# Mutational analysis of a nanobody against a YgjP-like metallopeptidase domain-containing protein

The target is a YgjP-like metallopeptidase domain-containing protein, possibly a single domain of it.

Target sequence: MVRRKDFKSEVYQLAKEIGVKVMEIHMRKMRNKWASCSSRGRLTFDPAILRMPDRKRYEIVLHELLHLRYPNDGRMFKTRLSTYLEKALSGGASDKR

Starting nanobody, numbered sequentially rather than by an antibody scheme: QVQLQESGGGLVQAGGSLRLSCAASGRTSSLLAMGWFRQAPGKEREFVATVKSYSDSTVYADFVKGRFTLSRDNAKNMVYLQMNSLKPEDTAVYYCGAPNFPMSVDRVEGYDYWGQGTQVTVSS

Modelled complex:
């Protein structure tokens, strides 16, 4: 289970790698979603994300972050998501620092 | 690479009960939700109920009003829809659905995997 502050740091780090700005991160129980993103870069996540396996947590976070840069879902969006996801899983597992 | 199979449909009198089952197989560990939708003749497929993984939350459409209960057996990759106090307007084909990557669990557009459906007919 990931702590909230570690999760927020993770989101900001992934945003930096993608090249997008995150203005605010909020954690609140969400009825019909796992996450949402405003056009101004306000991200909201359901706290259940902290209990998910790393891959699922990264998929949700990257999906929201990529929409700040690429607003349309499609084949190219999915390809970019997959690329960033695999990089995050590899870097996280083998980070020297 | 998820397969879904519904069962439990049938003919029932108004006020009666049915229990629908959905079995998931394949790469089920990647699923963040499993849910039920229904489609009456000449109408669009509409949301009924879904359960979110890694949460103890279930989402119901407003028309359910406590008559249906969704439950999950994680060990068997099964979800169940207990339908009580059935009405003729509940007559429809009921579909089990699961998303590849769900951002909204209560919308048809977010679901990629579907079973073949099971008919529920409620007579007056």
């Amino acid at each position: 289970m990931v702590r909230r502050k570690d999760f927020k740091s993770e989101v900001y780090q992934l945003a930096k790698e993608i090249g997008v700005k995150v203005m605010e991160i909020h954690m609140r129980k969400m009825r019909n979603k796992w996450a949402s993103c405003s056009s101004r870069g306000r991200l909201t996540f359901d706290p259940a994300i902290l209990r998910m396996p790393d891959r699922k947590r990264y998929e949700i976070v990257l999906h929201e972050l990529l929409h700040l840069r690429y607003p349309n879902d499609g084949r190219m969006f999915k390809t970019r998501l997959s690329t960033y996801l695999e990089k995050a899983l590899s870097g996280g597992a083998s980070d020297k620092r | 690479q998820v397969q879904l199979q519904e069962s439990g449909g049938g003919l029932v009198q108004a006020g009666g009960s049915l229990r629908l089952s959905c079995a998931a197989s394949g790469r089920t560990s990647s699923l963040l939700a499993m849910g039920w939708f229904r489609q009456a003749p000449g109408k669009e497929r509409e949301f009924v109920a879904t359960v979110k993984s890694y949460s103890d939350s279930t989402v119901y459409a407003d028309f359910v009003k406590g008559r249906f209960t969704l439950s999950r057996d994680n060990a068997k990759n099964m979800v169940y829809l207990q339908m009580n106090s059935l009405k003729p307007e509940d007559t429809a084909v009921y579909y089990c659905g699961a998303p590849n990557f769900p951002m909204s669990v209560d919308r048809v557009e977010g679901y990629d995997y579907w079973g073949q459906g099971t008919q529920v007919t409620v007579s007056s």

Every structure and every effect on binding described here is computed rather than measured.

(1) If N100D is engineered into the nanobody, the target is predicted to find it an essentially unchanged partner. Asn100, in CDR3, makes no stable contact, and aspartate only grazes target Lys56, forming no salt bridge despite the opposite charges. The starting design remains the incumbent.

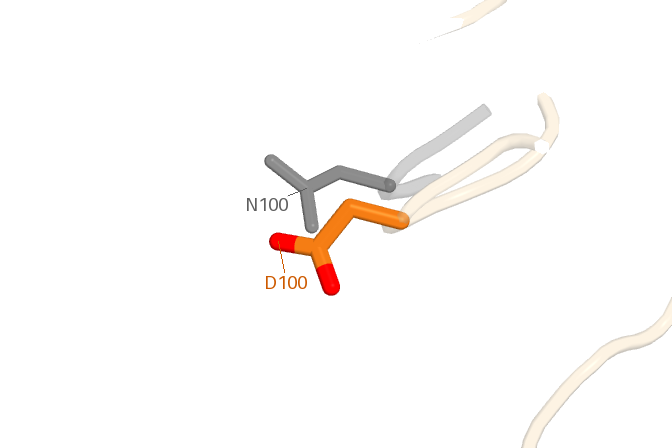
N100D, with the old side chain gray and the new one orange; target residues, blue in other close-ups, are too distant to be drawn. Here and below, any dashes link polar atoms that lie close in one sampled model; a bond that most other predictions lack is treated as absent in the text.

(2) Variant L32Q+F101N shows a large loss in predicted affinity. Leu32 in CDR1 lies against target Trp34, Met52, Lys56 and Ile60, while Phe101 in CDR3 covers target Glu59, Ile60 and His63. With polar amides at both positions, the nanobody cannot be placed reliably. Lost hydrophobic packing is the likely cause, although the two mutations cannot be weighed separately.

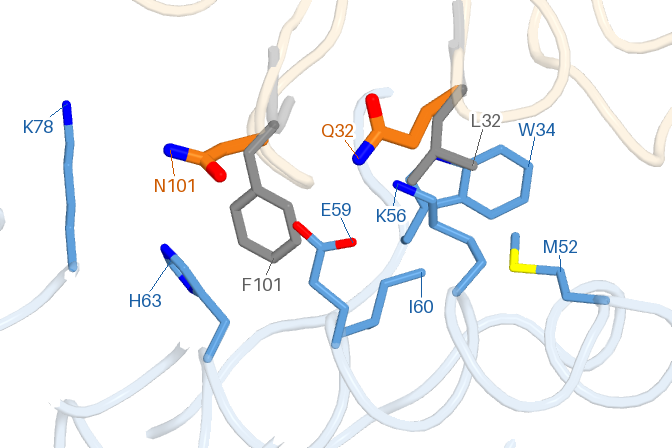
L32Q+F101N, with target residues including Trp34, Met52, Ile60 and His63.

(3) Modelling suggests that, upon P102R, the binder loses much of its affinity. Pro102 in CDR3 rests on target Trp34, whereas the arginine variant has no dependable binding geometry. A long, charged side chain may fit poorly where the compact ring sits.

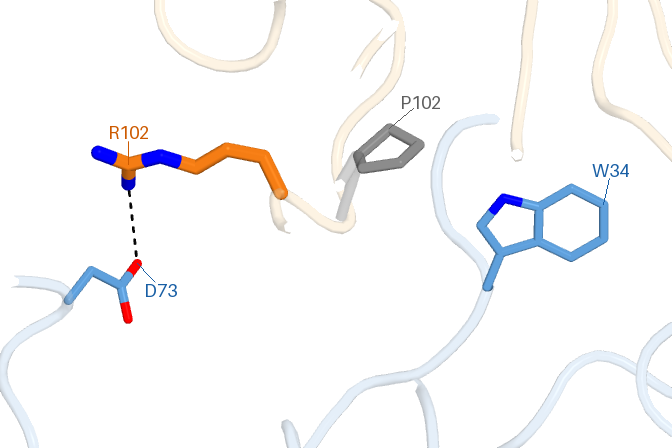
P102R, with target Trp34 and Asp73.

(4) If Y54E+S55F is made, binding is expected to be far poorer. In CDR2, Tyr54 forms a backbone hydrogen bond to target Arg51 and leans on target Met52 and Pro53, while Ser55 only brushes target Ala48 and Arg51. No convincing complex emerges for the variant. Replacing the aromatic ring with a charge, adding bulk beside it, or both could be responsible.

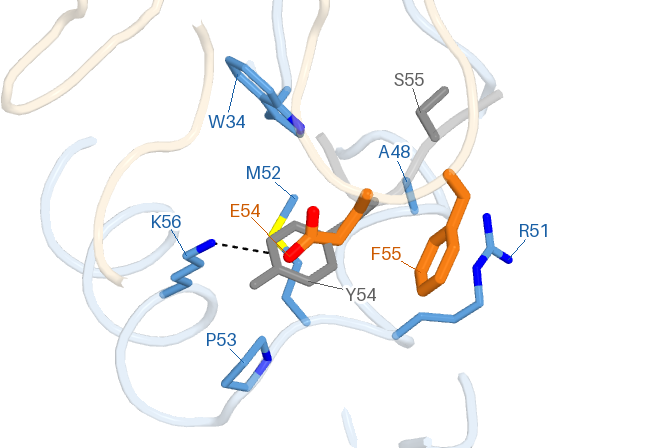
Y54E+S55F, with target residues including Ala48, Arg51, Met52 and Pro53.

(5) With M103E, the target is predicted to find the nanobody about as tight a partner as before. Met103 in CDR3 packs against target His63 and Glu64; glutamate instead hydrogen-bonds to that histidine. The polar contact apparently offsets the lost packing, and the incumbent keeps its methionine.

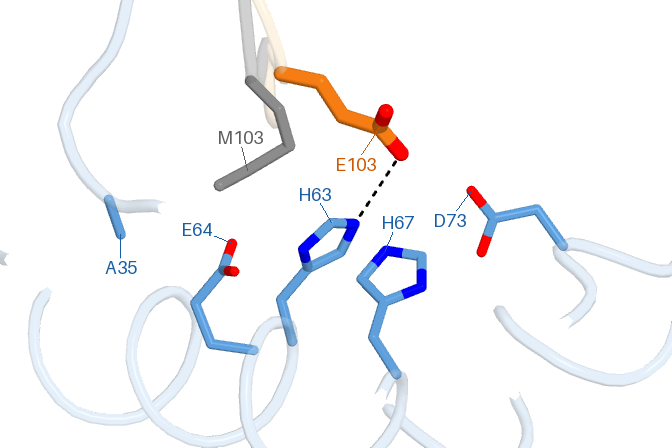
M103E, with target Ala35, His63, Glu64, His67 and Asp73.

(6) Variant K52R shows little change in computed affinity. Lys52 in CDR2 hydrogen-bonds to the backbone of target Met30 and Lys33, lies along target Trp34 and forms a salt bridge with target Asp46. Arginine preserves all of this and adds a bond to the backbone of target Arg31. Either long cation seems to suit the site, and lysine stays.

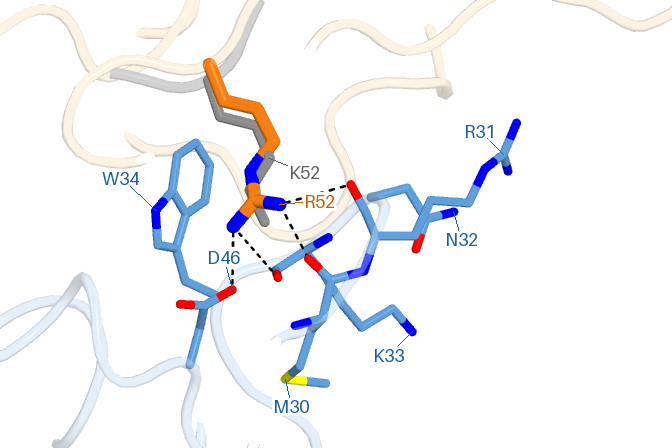
K52R, with target Met30 through Trp34 and Asp46.

(7) Modelling indicates that, upon S53G, the binder loses affinity. This CDR2 position scarcely reaches target Trp34 with either residue. Elsewhere, binder Ser30 exchanges its backbone hydrogen bond to target Lys56 for packing, and binder Tyr54 settles against target Arg51. These shifts do not clearly explain the loss; glycine may make the loop too flexible.

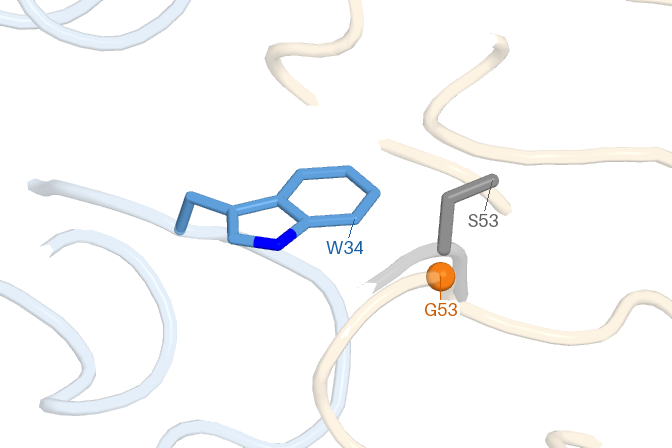
S53G, with target Trp34.

(8) If V59D+D106L is made, predicted binding is poorer. In CDR2, Asp59 retains valine's packing against target Arg31 and adds a salt bridge, while binder Ser57 gains a hydrogen bond to that arginine's backbone. In CDR3, Leu106 still touches target Asn32 but cannot hydrogen-bond to it as aspartate does. That loss may outweigh the gains, though neither mutation is tested alone.

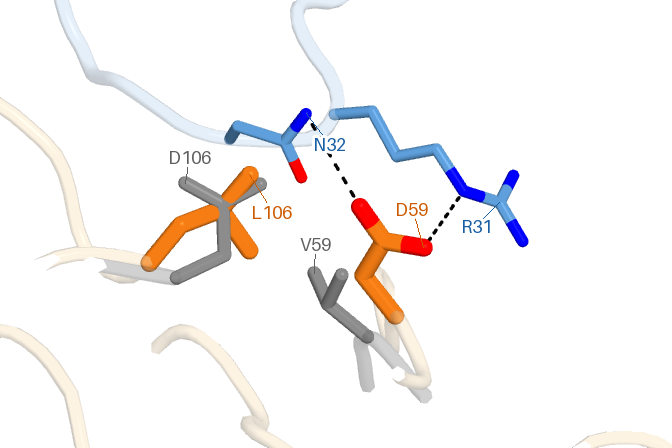
V59D+D106L, with target Arg31 and Asn32.

(9) If P102W is introduced, the target is expected to find the nanobody a looser partner. Despite its size, tryptophan makes only marginal contact with target Trp34, against which proline packs. A new backbone hydrogen bond from binder Asn100 to target Lys56 does not compensate. Together with P102R, this suggests that the position accommodates large side chains poorly.

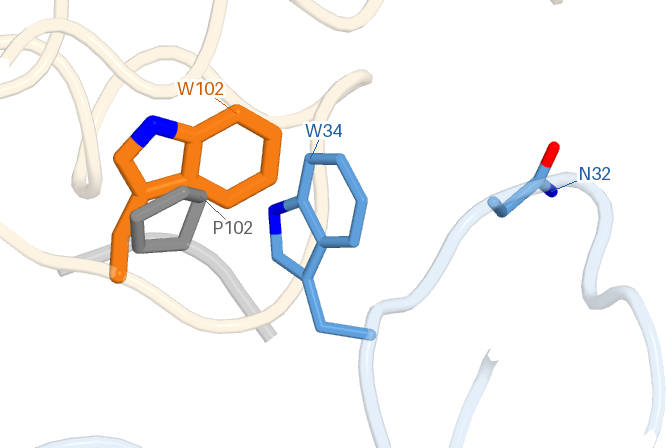
P102W, with target Asn32 and Trp34.

(10) Variant S30D+S57T shows a gain in predicted affinity and becomes the incumbent. In CDR1, the backbone hydrogen bond from Ser30 to target Lys56 gives way to a faint contact, although aspartate may benefit from the nearby positive charge. In CDR2, Ser57 merely skims target Lys29, whereas threonine, with its extra methyl group, packs against target Arg31. Binder Tyr54 also gains packing against target Arg51. Neither mutation can be credited individually.

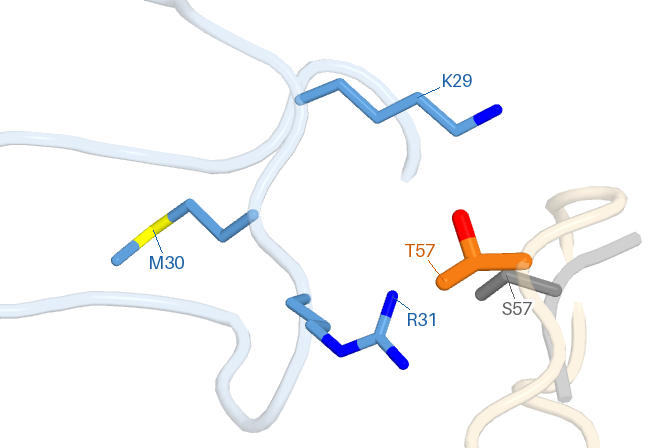
S57T, with target Lys29, Met30 and Arg31.

(11) Modelling suggests that, upon L32F, the new incumbent retains its affinity. Binder Leu32 now contacts target Trp34, Met52 and Lys56; phenylalanine gives up the methionine and reaches target Glu59 and Ile60. Binder Asp30 gains a backbone hydrogen bond to target Lys56. The patch appears to accept either large hydrophobic residue, and leucine is kept.

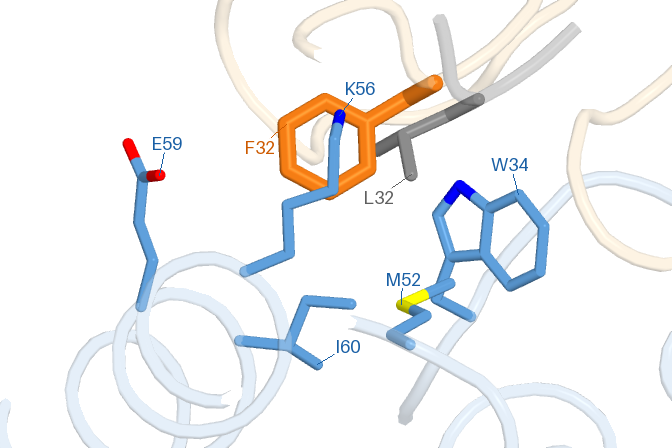
L32F, with target Trp34, Met52, Lys56, Glu59 and Ile60.

(12) If V105F is made, binding is predicted to be much poorer. Val105 in CDR3 shares a main-chain hydrogen bond with target Asn32 and packs against both it and target Trp34. Phenylalanine keeps these contacts and adds target Lys33. Elsewhere, binder Asp30 and Met103 gain packing against target Lys56 and Glu64, respectively, but binder Thr57 and Pro102 lose theirs against target Arg31 and Ile60. The ring may displace neighbouring loops, though the contacts alone do not explain so large a loss.

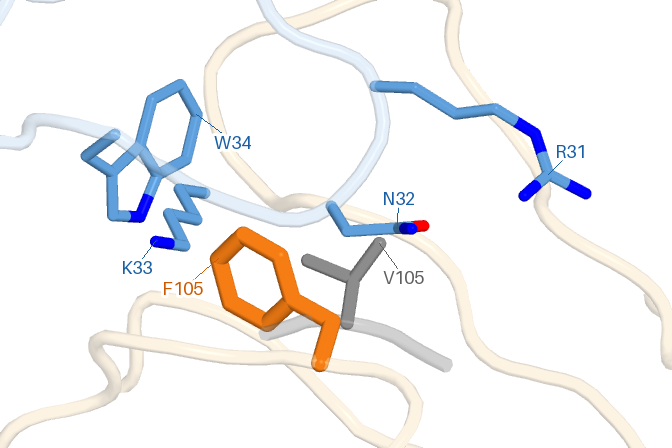
V105F, with target Arg31, Asn32, Lys33 and Trp34.

(13) If P102T is engineered into the incumbent, the target is predicted to find it a far tighter partner. Binder Pro102 here packs against target Glu59 and Ile60, whereas threonine only grazes target Trp34. The gains lie next door: binder Met103 forms a main-chain hydrogen bond with target Trp34 and packs against it, and binder Phe101 reaches target Ile60. A small residue free of proline's ring constraint plausibly lets CDR3 pair with the target's backbone. The mutation is carried forward.

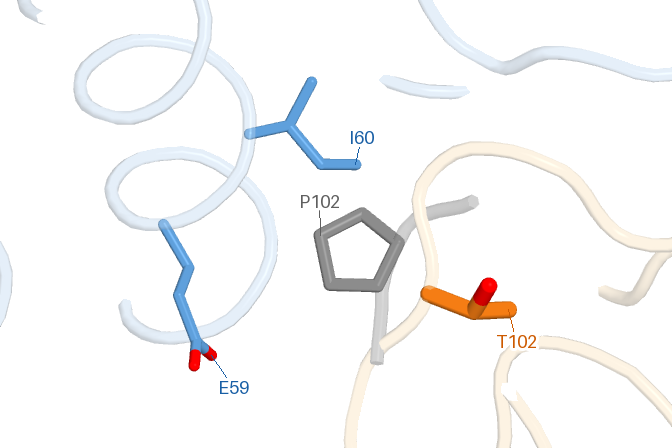
P102T, with target Glu59 and Ile60.

(14) Variant K52L+S104W shows a loss in computed affinity against this incumbent. Binder Leu52 still meets target Trp34, but lacks lysine's salt bridge to target Asp46 and its hydrogen bonds to the target's backbone. In CDR3, Trp104 packs against target Lys33, which serine hardly reaches. Binder Val59 also loses its packing, and binder Asp106 its salt bridge to target Arg31, although binder Thr57 and Thr102 gain hydrogen bonds. Removal of the cation is a plausible cause, but it is not isolated.

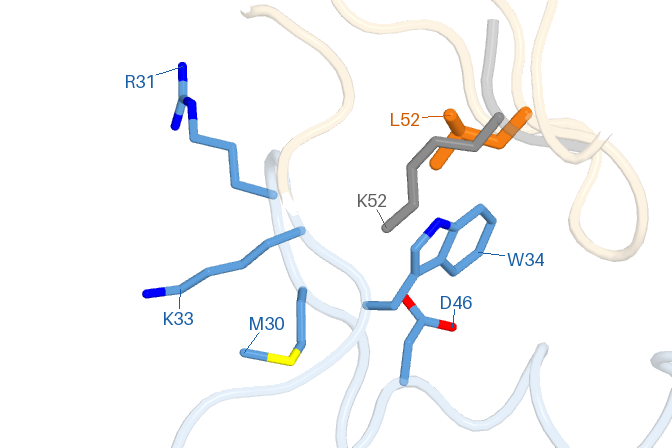
K52L, with target Met30, Arg31, Lys33, Trp34 and Asp46.

(15) Modelling indicates that, upon Y54W, the binder retains its affinity. Tryptophan reproduces tyrosine's backbone hydrogen bond to target Arg51 and its packing across target Arg51, Met52 and Pro53, so either aromatic ring seems adequate. The salt bridge from binder Asp106 to target Arg31 disappears at no evident cost. The incumbent stands.

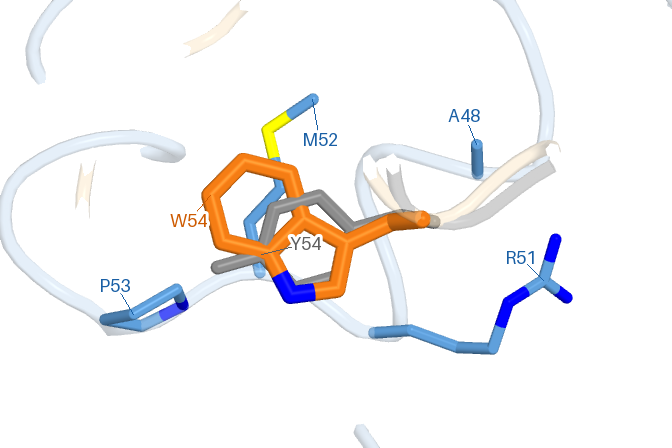
Y54W, with target Ala48, Arg51, Met52 and Pro53.

(16) If S53L+T57S is made, binding is expected to be comparable. Binder Leu53, like serine, hardly touches target Trp34. Restoring binder Ser57 exchanges packing against target Arg31 for a slight contact with target Lys29, and binder Asp106 again loses its salt bridge. Threonine may therefore be dispensable, unless leucine masks its removal. Neither mutation is adopted.

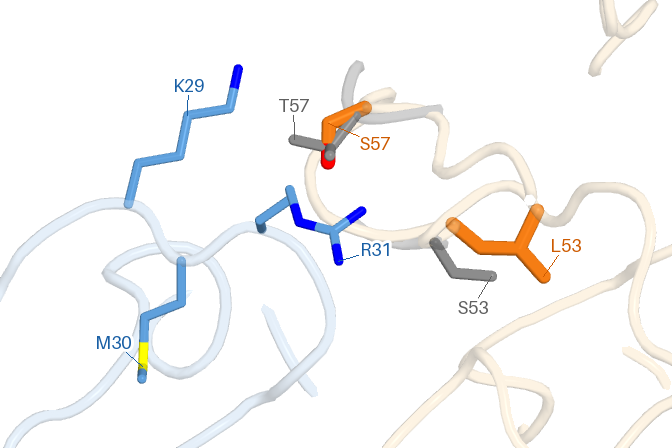
S53L+T57S, with target Lys29, Met30 and Arg31.

(17) With L32P+M103L, the target is predicted to find the nanobody a far looser partner. Binder Pro32 keeps contact with target Trp34 but loses target Met52 and Lys56. Binder Leu103 preserves the main-chain hydrogen bond and contact with target Ile60 and His63, but no longer packs against target Trp34, Ala35 or Glu64. Both replacements have less reach, and proline may also distort CDR1; their shares of the loss are unresolved.

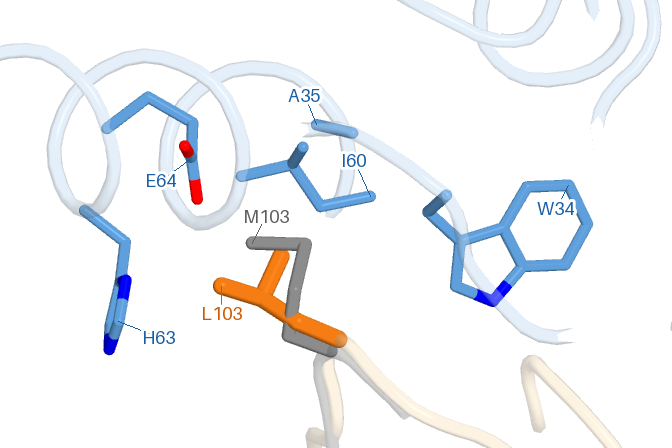
M103L, with target Trp34, Ala35, Ile60, His63 and Glu64.

The best design overall is S30D+S57T+P102T, which has a confidently modelled interface and is predicted to bind far better than the starting nanobody.

Final sequence: QVQLQESGGGLVQAGGSLRLSCAASGRTSDLLAMGWFRQAPGKEREFVATVKSYSDTTVYADFVKGRFTLSRDNAKNMVYLQMNSLKPEDTAVYYCGAPNFTMSVDRVEGYDYWGQGTQVTVSS

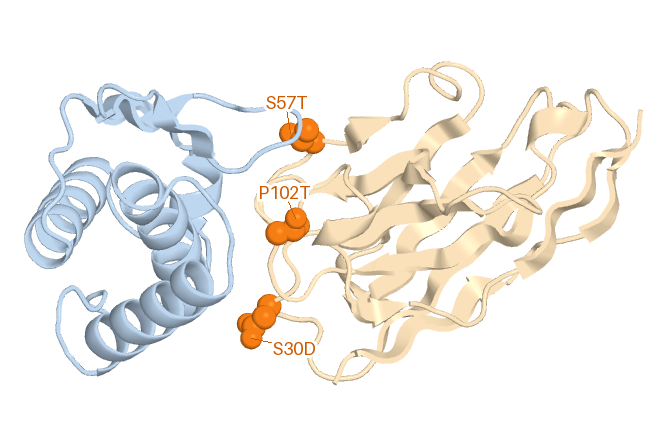
The final complex, with the target pale blue, the binder pale orange and the side chains changed by S30D+S57T+P102T as orange spheres.

The predictions favor a binder that surrounds target Trp34 and pairs with the backbone of its loop. Binder Met103 and Val105 supply the main-chain hydrogen bonds, apparently helped by a small, non-proline residue at position 102, where threonine brings the largest gain. Hydrophobic packing comes from leucine or phenylalanine at binder position 32, and from binder Phe101 and Met103 on the target helix bearing Ile60 and His63. Glutamate is tolerated at 103, at least in the starting design.

In CDR2, the models favor lysine or arginine at 52, facing target Asp46, and an aromatic residue at 54, over target Met52 and Pro53. A hydrogen-bonding side chain at binder position 106 appears to suit target Asn32, and binder Asp30 and Thr57 help when introduced together.

The predictions argue against bulky residues at binder positions 102 and 105 and against glycine at 53. Less certainly, because the evidence comes from paired mutations, they also disfavor polar residues at 32 and 101, proline at 32 with leucine at 103, an acid at 54, and leucine at 52 or 106.